# Side-chain changes at a nanobody interface with ribonuclease VapC

Target, the bacterial ribonuclease VapC: MTVVVDTSAVLAVLLGEPDASRYADALSRNIGDLHMSAVSLVETRIVLESRKGPDAAADLETLIARVSIRVEAVTADQADRAWGAWRRFGKGCHPARLNLGDCFSYALVRALRGNLLYKGDDFSQTDVPALLG

Starting nanobody (numbered sequentially along the chain): QVQLVESGGGVVQPGRSLRLSCAASGFTISTKSMGWYRQAPGKQRELVARIGPNGIYINYADSVKGRFTISRDNSKNTMYLQMNSLKPEDTAVYYCAAKDFTLSGGFTEHWGQGTQVTVSS

Predicted complex (target, then binder):
């Protein structure tokens, strides 16, 4: 089963949030089926560096390697899907208030016909198939 | 049994070079971040350089930038530190470390026993 990993789920693990184990379990159970948008990767790096300093980027790369997250290049089709997601669920358009990064996670889920691993309220108000449901 | 073994340390004159090696056994380094640390007498252990699993992410302490180069060869299960333009202040025990993500959501570290580098005339 294809799983797309949103930035929010990776941050829950690497920032040591109270529910980190829930997301770590989901990652470990889906090794070999994990995907992440290149946009989400950059977003995760920026947040980690801001909160924990530049050495945190090595921790991210170690997690990605250990659970075999496939980082997906952004395609023109994904850009179209992300724009569609913004029109439906975007900030200023809908209570879900998806940001640009969220829209690319959404686009990748639709392109791969998978489920999304995320934390928080943004995606719960969308039609995205959720891994943790 | 997991083990990291450093080699290549020694006594050298200022301005010379040394190359340290860190060979891993009992596990593969391919998915792990690797690092070199050093501890001089009377000082706390400090990061020298760190390298990510695929060799793209690399970070150096300011004191060694431009002089030291970290690298890894996953096929030989070995990490290296090329130390050029050595100074007396580089004198320390140099330690190799590997950092692994645990599937329970944390990290574990493995450390070598260290190799002495002495820079003196």
């Amino acid at each position: 089963m294809t799983v797309v990993v949103d930035t929010s789920a990776v941050l829950a693990v690497l920032l040591g949030e109270p529910d980190a184990s829930r997301y770590a379990d989901a990652l470990s159970r889906n090794i070999g089926d994990l995907h992440m948008s290149a946009v989400s990767l950059v977003e995760t790096r920026i947040v980690l560096e801001s909160r924990k300093g530049p050495d945190a980027a090595a921790d991210l790369e170690t997690l990605i390697a250990r659970v075999s997250i496939r980082v997906e290049a952004v395609t023109a089709d994904q850009a179209d899907r992300a724009w569609g997601a913004w029109r439906r669920f975007g900030k200023g358009c809908h209570p879900a208030r998806l940001n640009l990064g969220d829209c690319f996670s959404y686009a990748l889920v639709r392109a791969l016909r998978g489920n999304l691993l995320y934390k928080g309220d943004d995606f719960s108000q969308t039609d995205v198939p959720a891994l943790l449901g | 049994q997991v083990q990291l073994v450093e080699s290549g340390g020694g006594v050298v004159q200022p301005g010379r070079s040394l190359r340290l090696s860190c060979a891993a056994s009992g596990f593969t380094i391919s998915t792990k971040s690797m690092g070199w640390y050093r501890q001089a007498p009377g000082k706390q252990r400090e990061l020298v350089a760190r390298i990510g699993p695929n060799g793209i992410y690399i970070n150096y302490a300011d004191s060694v930038k431009g002089r030291f180069t970290i690298s890894r060869d996953n096929s030989k299960n070995t990490m290296y530190l090329q130390m050029n333009s050595l100074k007396p202040e580089d004198t320390a025990v140099y330690y190799c470390a590997a950092k692994d993500f645990t599937l329970s959501g944390g990290f574990t570290e493995h450390w070598g026993q260290g190799t002495q580098v002495t820079v003196s005339s």

The structures and binding effects described here, however plausible, were computed and not measured.

## The CDR2 and CDR3 contacts around target Thr62

The first mutant was R50N+D100S+F107R. Binder Arg50 had grazed target Asp55 and Ala58, binder Asp100 had grazed target Thr62 and Arg66, and binder Phe107 had rested against target Leu14, Asp59 and Thr62. The predicted binding outlook was strongly negative, and the starting design remained the parent sequence. No reliable complex emerged. Replacing an aromatic ring with a charge beside target Leu14 may have cost hydrophobic contact, although the three changes were not separated.

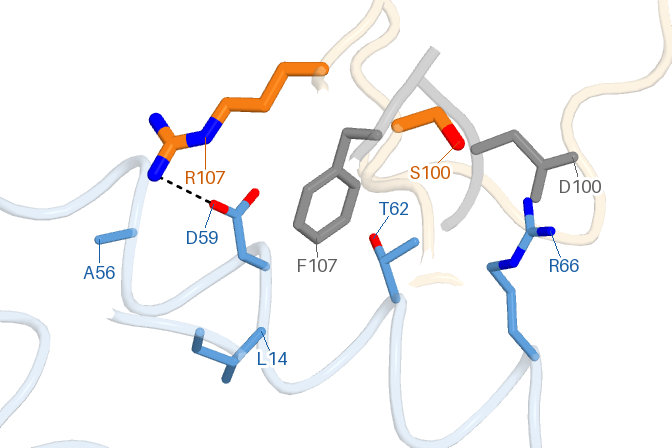
F107R and D100S with target Leu14, Ala56, Asp59, Thr62 and Arg66, showing old side chains in gray, new ones in orange and target residues in blue. Here and below, any dashes link polar atoms that lie close in one sampled model; the text goes by what most predictions agree on, which may be fewer bonds.

P53H replaced a CDR2 proline that lay against target Glu61 and Ala65. For binding to the target, it was predicted to be highly detrimental. The binder could no longer be placed with confidence. Proline is compact and restrains the backbone, so histidine may have crowded the target helix or loosened the loop.

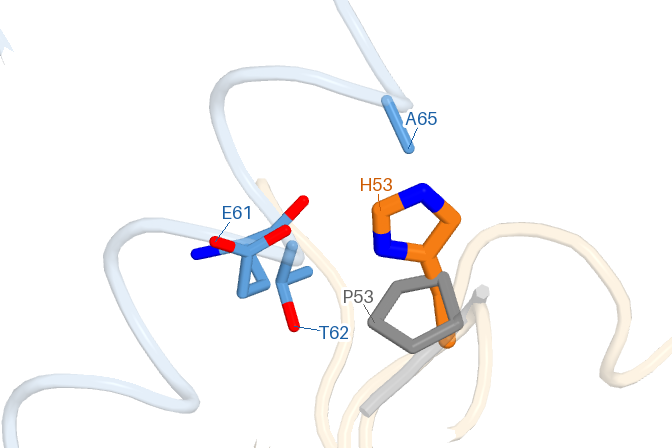
P53H with target Glu61, Thr62 and Ala65.

In S33L+D100H+L103H, binder Ser33 had only brushed target Ala58 and Thr62, and binder Asp100 had brushed target Thr62 and Arg66. Binder Leu103 had nestled against target Ser28, Ile31 and Arg66. When these changes entered the parent sequence, computed binding was greatly weakened. No dependable binding mode was found. Histidine may have matched target Ile31 less well than the nonpolar leucine, but the other changes could also have been responsible.

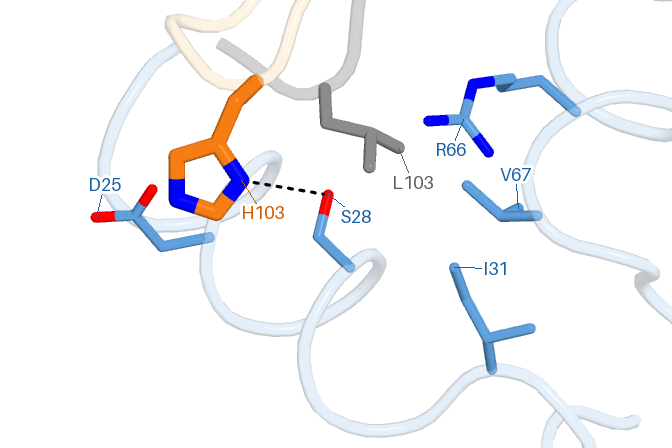
L103H with target Asp25, Ser28, Ile31, Arg66 and Val67.

D100S was then made alone, removing the CDR3 carboxylate that skimmed target Thr62 and Arg66. The binder bearing it was predicted to engage the target more tightly than the parent sequence did, and the change was carried forward. Binder Ser100 kept only a faint contact with target Thr62, so the contacts did not explain the gain. A small neutral group may have been easier than a carboxylate to shield from water.

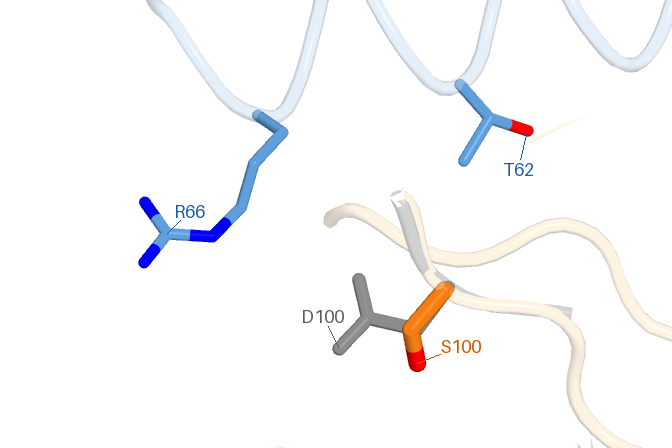
D100S with target Thr62 and Arg66.

## The target helix near Asp55 and Asp59

S33Y+Y57M+N59K altered CDR1 and CDR2. Binder Ser33 had lightly touched target Ala58 and Thr62. Binder Tyr57 and Asn59 had both hydrogen-bonded to target Asp55, with the tyrosine also covering target Ala57 and Ala58. The computed outlook for binding was sharply negative. The mutant had no well-defined position on the target, perhaps because it gave up aromatic packing and altered both hydrogen-bonding groups while adding bulk in CDR1.

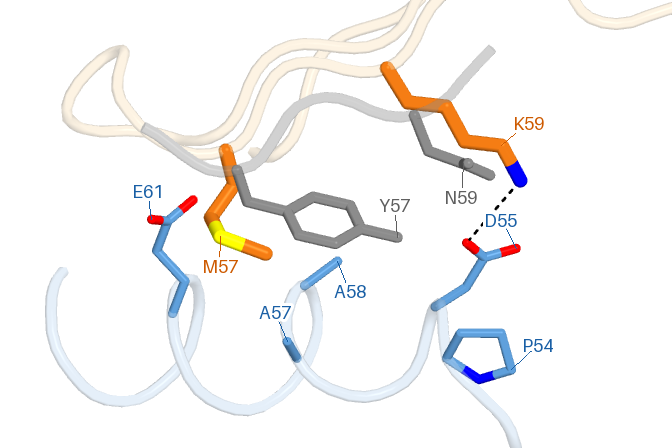
Y57M and N59K with target Pro54, Asp55, Ala57, Ala58 and Glu61.

Y57R changed only the tyrosine that bonded to target Asp55 and lay over the two alanines. Its predicted effect on binding was severely detrimental. No credible complex formed, even though acidic target residues were nearby. This suggested that a positive charge could not substitute for a flat ring over the alanine methyl groups.

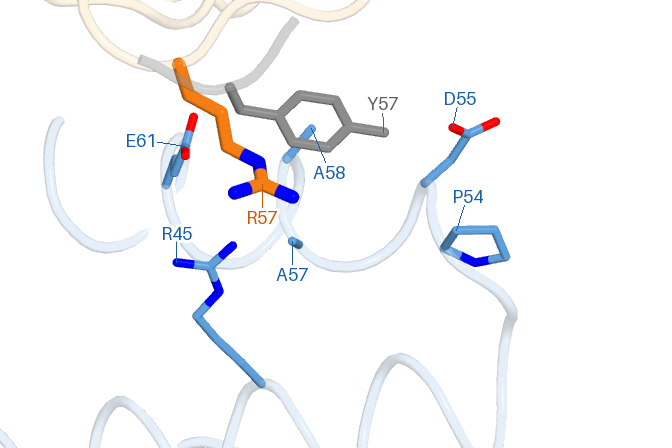
Y57R with target Arg45, Pro54, Asp55, Ala57, Ala58 and Glu61.

K99R exchanged the CDR3 lysine that formed a salt bridge with target Asp59. When it was introduced into the parent sequence, predicted binding improved, and it was retained alongside D100S. Binder Arg99 bridged to the same aspartate and acquired no new partner. Its planar guanidinium group, which can donate paired hydrogen bonds to a carboxylate, may have offered better reach or geometry.

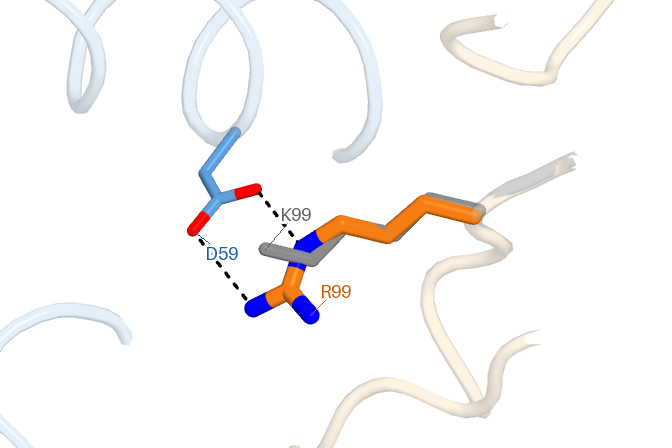
K99R with target Asp59.

R99T put a short, neutral residue in place of the arginine paired with target Asp59. This binder was expected to engage the target far less tightly than the parent sequence did. Its placement became uncertain, probably because threonine had neither the charge nor the length to maintain the salt bridge.

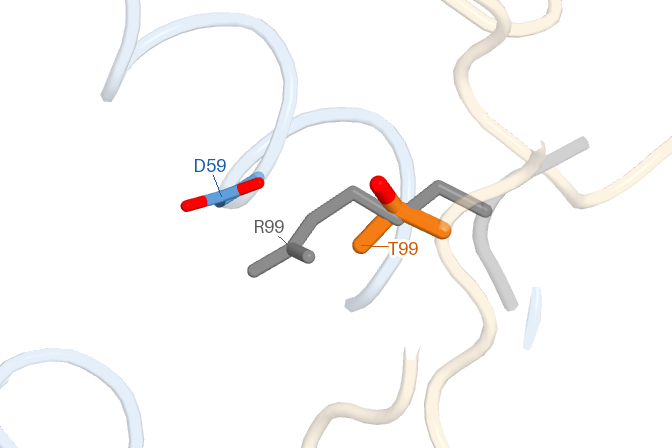
R99T with target Asp59.

## The helix face from target Ala58 to Val67

S33L+G52E+F101W involved all three loops. Binder Ser33 had grazed target Ala58 and Thr62, and binder Gly52 had grazed target Glu61. Binder Phe101 had sat among target Val13, Thr62, Leu63, Arg66 and Val67. The predicted binding outlook was very unfavorable. No trustworthy arrangement was obtained. Tryptophan may have overfilled the phenylalanine site, glutamate may have repelled target Glu61, or leucine may have crowded the helix.

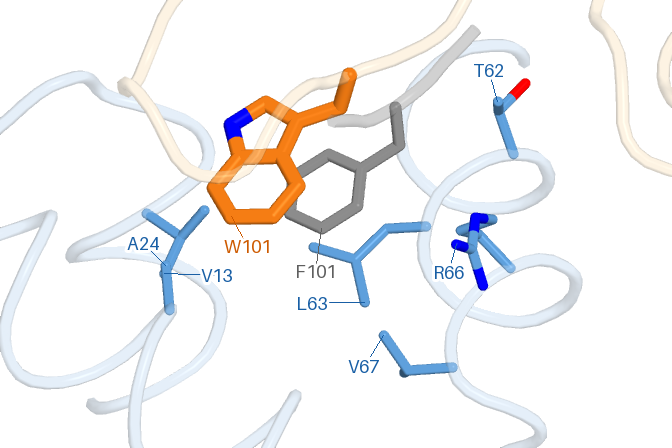
F101W, with the mutant laid onto the earlier design's pose, beside target Val13, Ala24, Thr62, Leu63, Arg66 and Val67.

S33T+G52T+I56N changed three residues with marginal contacts: binder Ser33 near target Ala58 and Thr62, and binder Gly52 and Ile56 near target Glu61. For binding to the target, the combination was predicted to be beneficial, and it became the parent sequence.

Binder Thr33 now hydrogen-bonded to target Thr62, binder Thr52 pressed against target Ala58 and Glu61, and binder Asn56 hydrogen-bonded to that glutamate. Nearby, binder Arg50 gained a hydrogen bond to the backbone of target Pro54 and contact with target Asp55. Binder Tyr57 moved its hydrogen bond from target Asp55 to Glu49, while binder Asn59 lost its bond to the aspartate. Modestly sized polar side chains appeared to fill gaps along the helix, although this mutant could not apportion the credit.

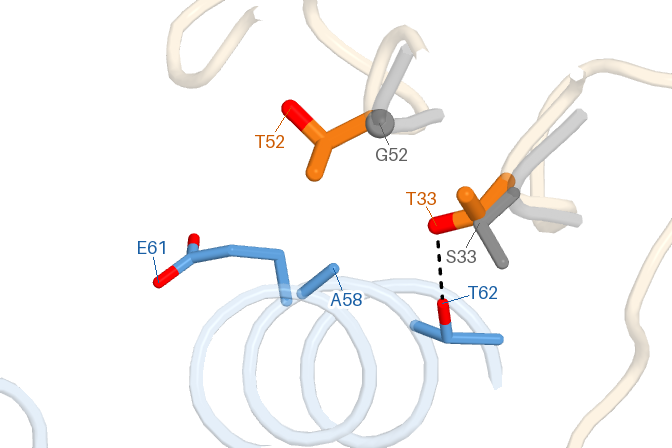
S33T and G52T with target Ala58, Glu61 and Thr62.

R99H replaced the arginine that bridged to target Asp59. With this change in the parent sequence, modelled binding was much weaker. The complex could not be modelled reliably. Histidine is shorter than arginine and mostly uncharged at neutral pH, which likely made it a poor partner for the aspartate.

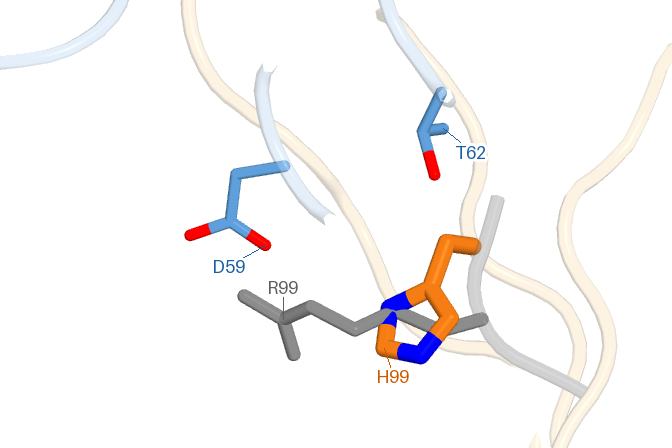
R99H with target Asp59 and Thr62.

T52Y+Y57F+N59M was confined to CDR2. Binder Thr52 had lain against target Ala58 and Glu61, and binder Asn59 had brushed target Pro54. Binder Tyr57 had hydrogen-bonded to target Glu49 and rested on that residue, Pro54, Ala57 and Ala58. The resulting binder was predicted to hold the target far less tightly than the parent sequence did. It found no convincing binding mode. Phenylalanine lacked the hydroxyl for the glutamate bond, and tyrosine may have been too large for binder position 52, but neither effect was isolated.

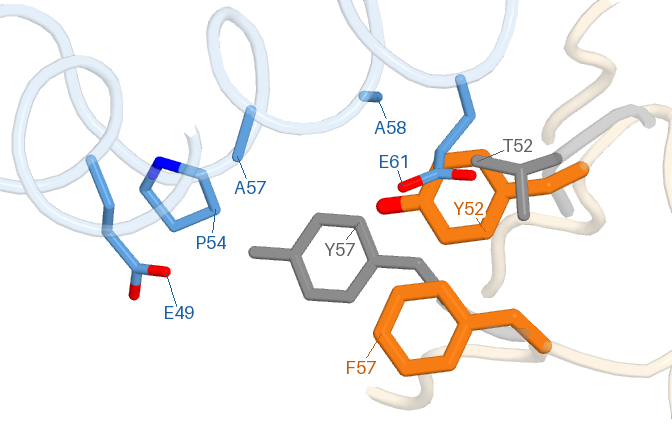
Y57F and T52Y with target Glu49, Pro54, Ala57, Ala58 and Glu61.

R99S substituted serine for the salt-bridge partner of target Asp59. The computed binding outlook was strongly negative. As with threonine and histidine, the binder could not be confidently positioned. Together, these mutants implied that binder position 99 needed a long, positively charged side chain and that polarity alone was insufficient.

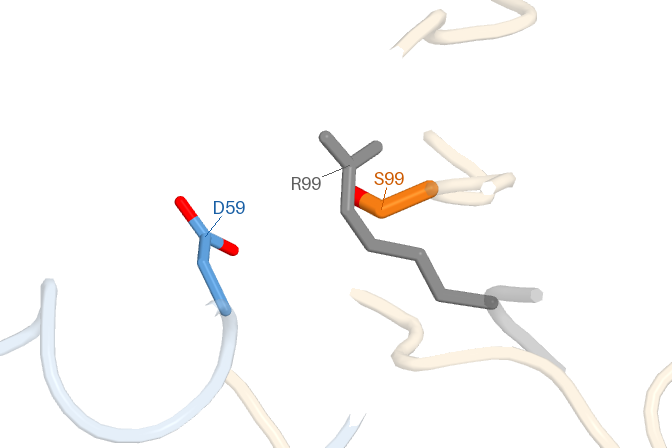
R99S with target Asp59.

## CDR1 and the neighboring loops

T31I+T33S+R99K combined a new change with two reversions. Binder Thr31 had leaned on target Ala65 and Arg66, binder Thr33 had hydrogen-bonded to target Thr62, and binder Arg99 had paired with target Asp59. For binding, the set was predicted to be highly detrimental.

Binder Ile31 and Lys99 kept their predecessors' partners, but binder Ser33 only grazed target Thr62. Binder Arg50 lost its bond to the target Pro54 backbone, and binder Tyr57 lost its bond and packing with target Glu49, although binder Asn59 regained its bond to target Asp55. The loss may have reflected this rearranged network, with the share of each change unresolved.

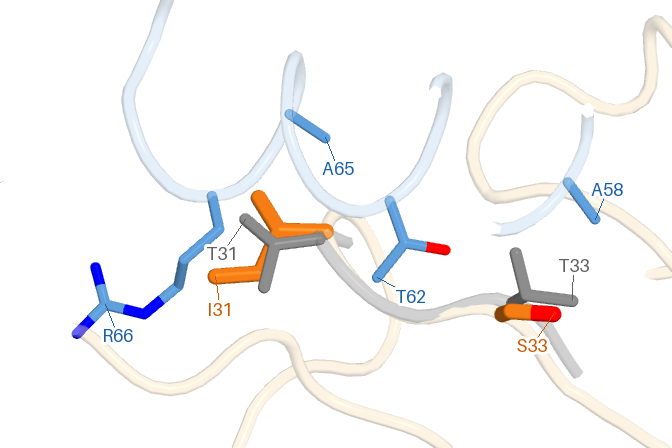
T31I and T33S with target Ala58, Thr62, Ala65 and Arg66.

F101Y added a hydroxyl to the CDR3 ring lodged among target Val13, Thr62, Leu63, Arg66 and Val67. When it was introduced into the parent sequence, predicted binding fell steeply. The binder shifted, and its Tyr101 made no consistent target contact. Binder Arg50 also lost its bond to target Pro54 and its packing against target Asp55 and Ala58. The largely nonpolar site probably lacked either room or a hydrogen-bond partner for the hydroxyl.

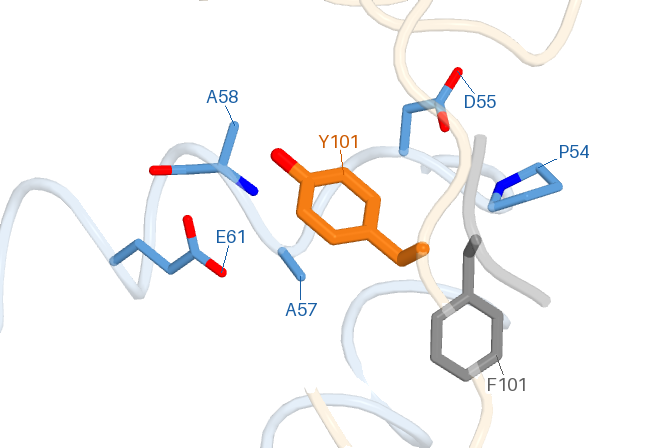
F101Y, with the old binder laid onto the new pose, and target Pro54, Asp55, Ala57, Ala58 and Glu61.

In K32L+N56E+Y57L, binder Lys32 had skimmed target Thr62, and binder Asn56 had hydrogen-bonded to target Glu61. Binder Tyr57 had bonded to target Glu49 while covering it, Pro54, Ala57 and Ala58. The binder bearing these changes was expected to engage the target much less tightly than the parent sequence did. No reliable complex resulted. Plausible contributors included a negative charge facing target Glu61 and the loss of the tyrosine's ring and hydroxyl.

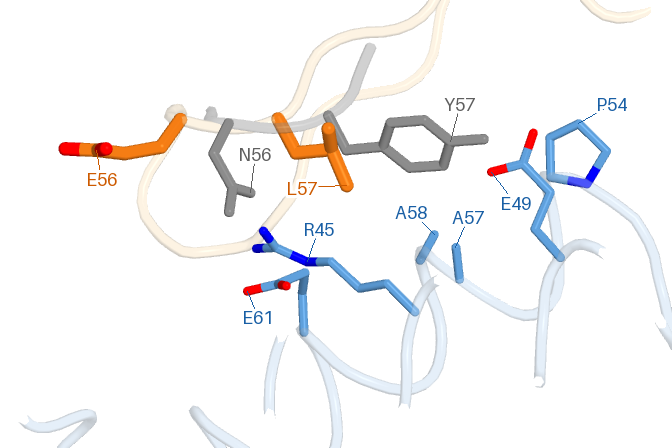
Y57L and N56E with target Arg45, Glu49, Pro54, Ala57, Ala58 and Glu61.

T33S removed a methyl group from the CDR1 residue that hydrogen-bonded to target Thr62. The predicted outlook for binding was sharply negative. Binder Ser33 merely brushed target Ala58 and Thr62, binder Arg50 lost its bond to the target Pro54 backbone, and binder Tyr57 lost its bond and packing with target Glu49. This single change thus reproduced the contact losses of T31I+T33S+R99K. Threonine's methyl group may have oriented its hydroxyl and helped seat CDR2 against the target.

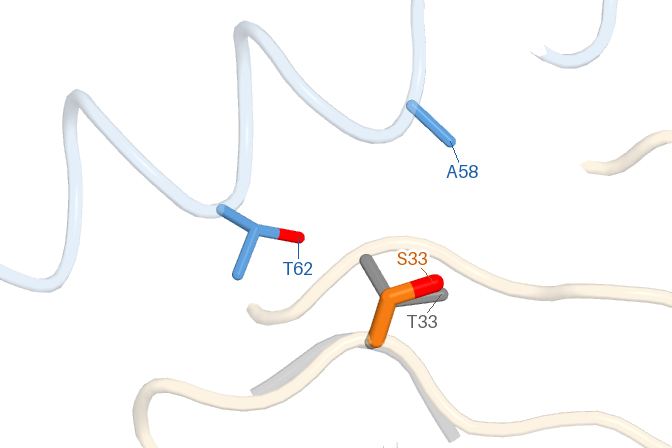
T33S with target Ala58 and Thr62.

## The whole interface

The best design carried S33T+G52T+I56N+K99R+D100S. It had a confidently modelled interface and was predicted to bind far better than the starting nanobody.

Final sequence: QVQLVESGGGVVQPGRSLRLSCAASGFTISTKTMGWYRQAPGKQRELVARITPNGNYINYADSVKGRFTISRDNSKNTMYLQMNSLKPEDTAVYYCAARSFTLSGGFTEHWGQGTQVTVSS

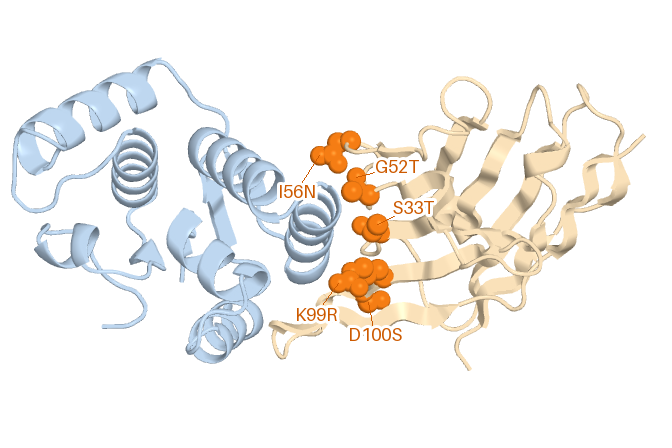
The whole final complex, with the target in pale blue, the binder in pale orange and the side chains that differ from the start as orange spheres.

The predictions favored a binder that matched both the nonpolar and the acidic parts of this VapC surface. In CDR3, Phe101 occupied the site around target Val13, Leu63 and Val67, while binder Leu103 and Phe107 covered target Ile31 and Leu14, respectively. Binder position 99 needed a long cation for target Asp59, preferably arginine, and serine was preferred to aspartate at position 100.

Along the target helix, the predictions favored binder Thr33 against target Thr62, a compact proline at binder position 53, and binder Tyr57 lying over the alanines with a bond to target Glu49. Binder Thr52 and Asn56 met target Glu61, though their benefit was seen only together with Thr33. Binder Arg50 added a salt bridge to target Asp55.

Single changes argued against short or neutral residues at binder position 99, tyrosine at 101, serine at 33, histidine at 53 and arginine at 57. Less directly, combined changes argued against bulky residues at binder positions 33 and 52, acidic residues facing target Glu61, tryptophan at binder position 101, and polar replacements for binder Leu103 and Phe107.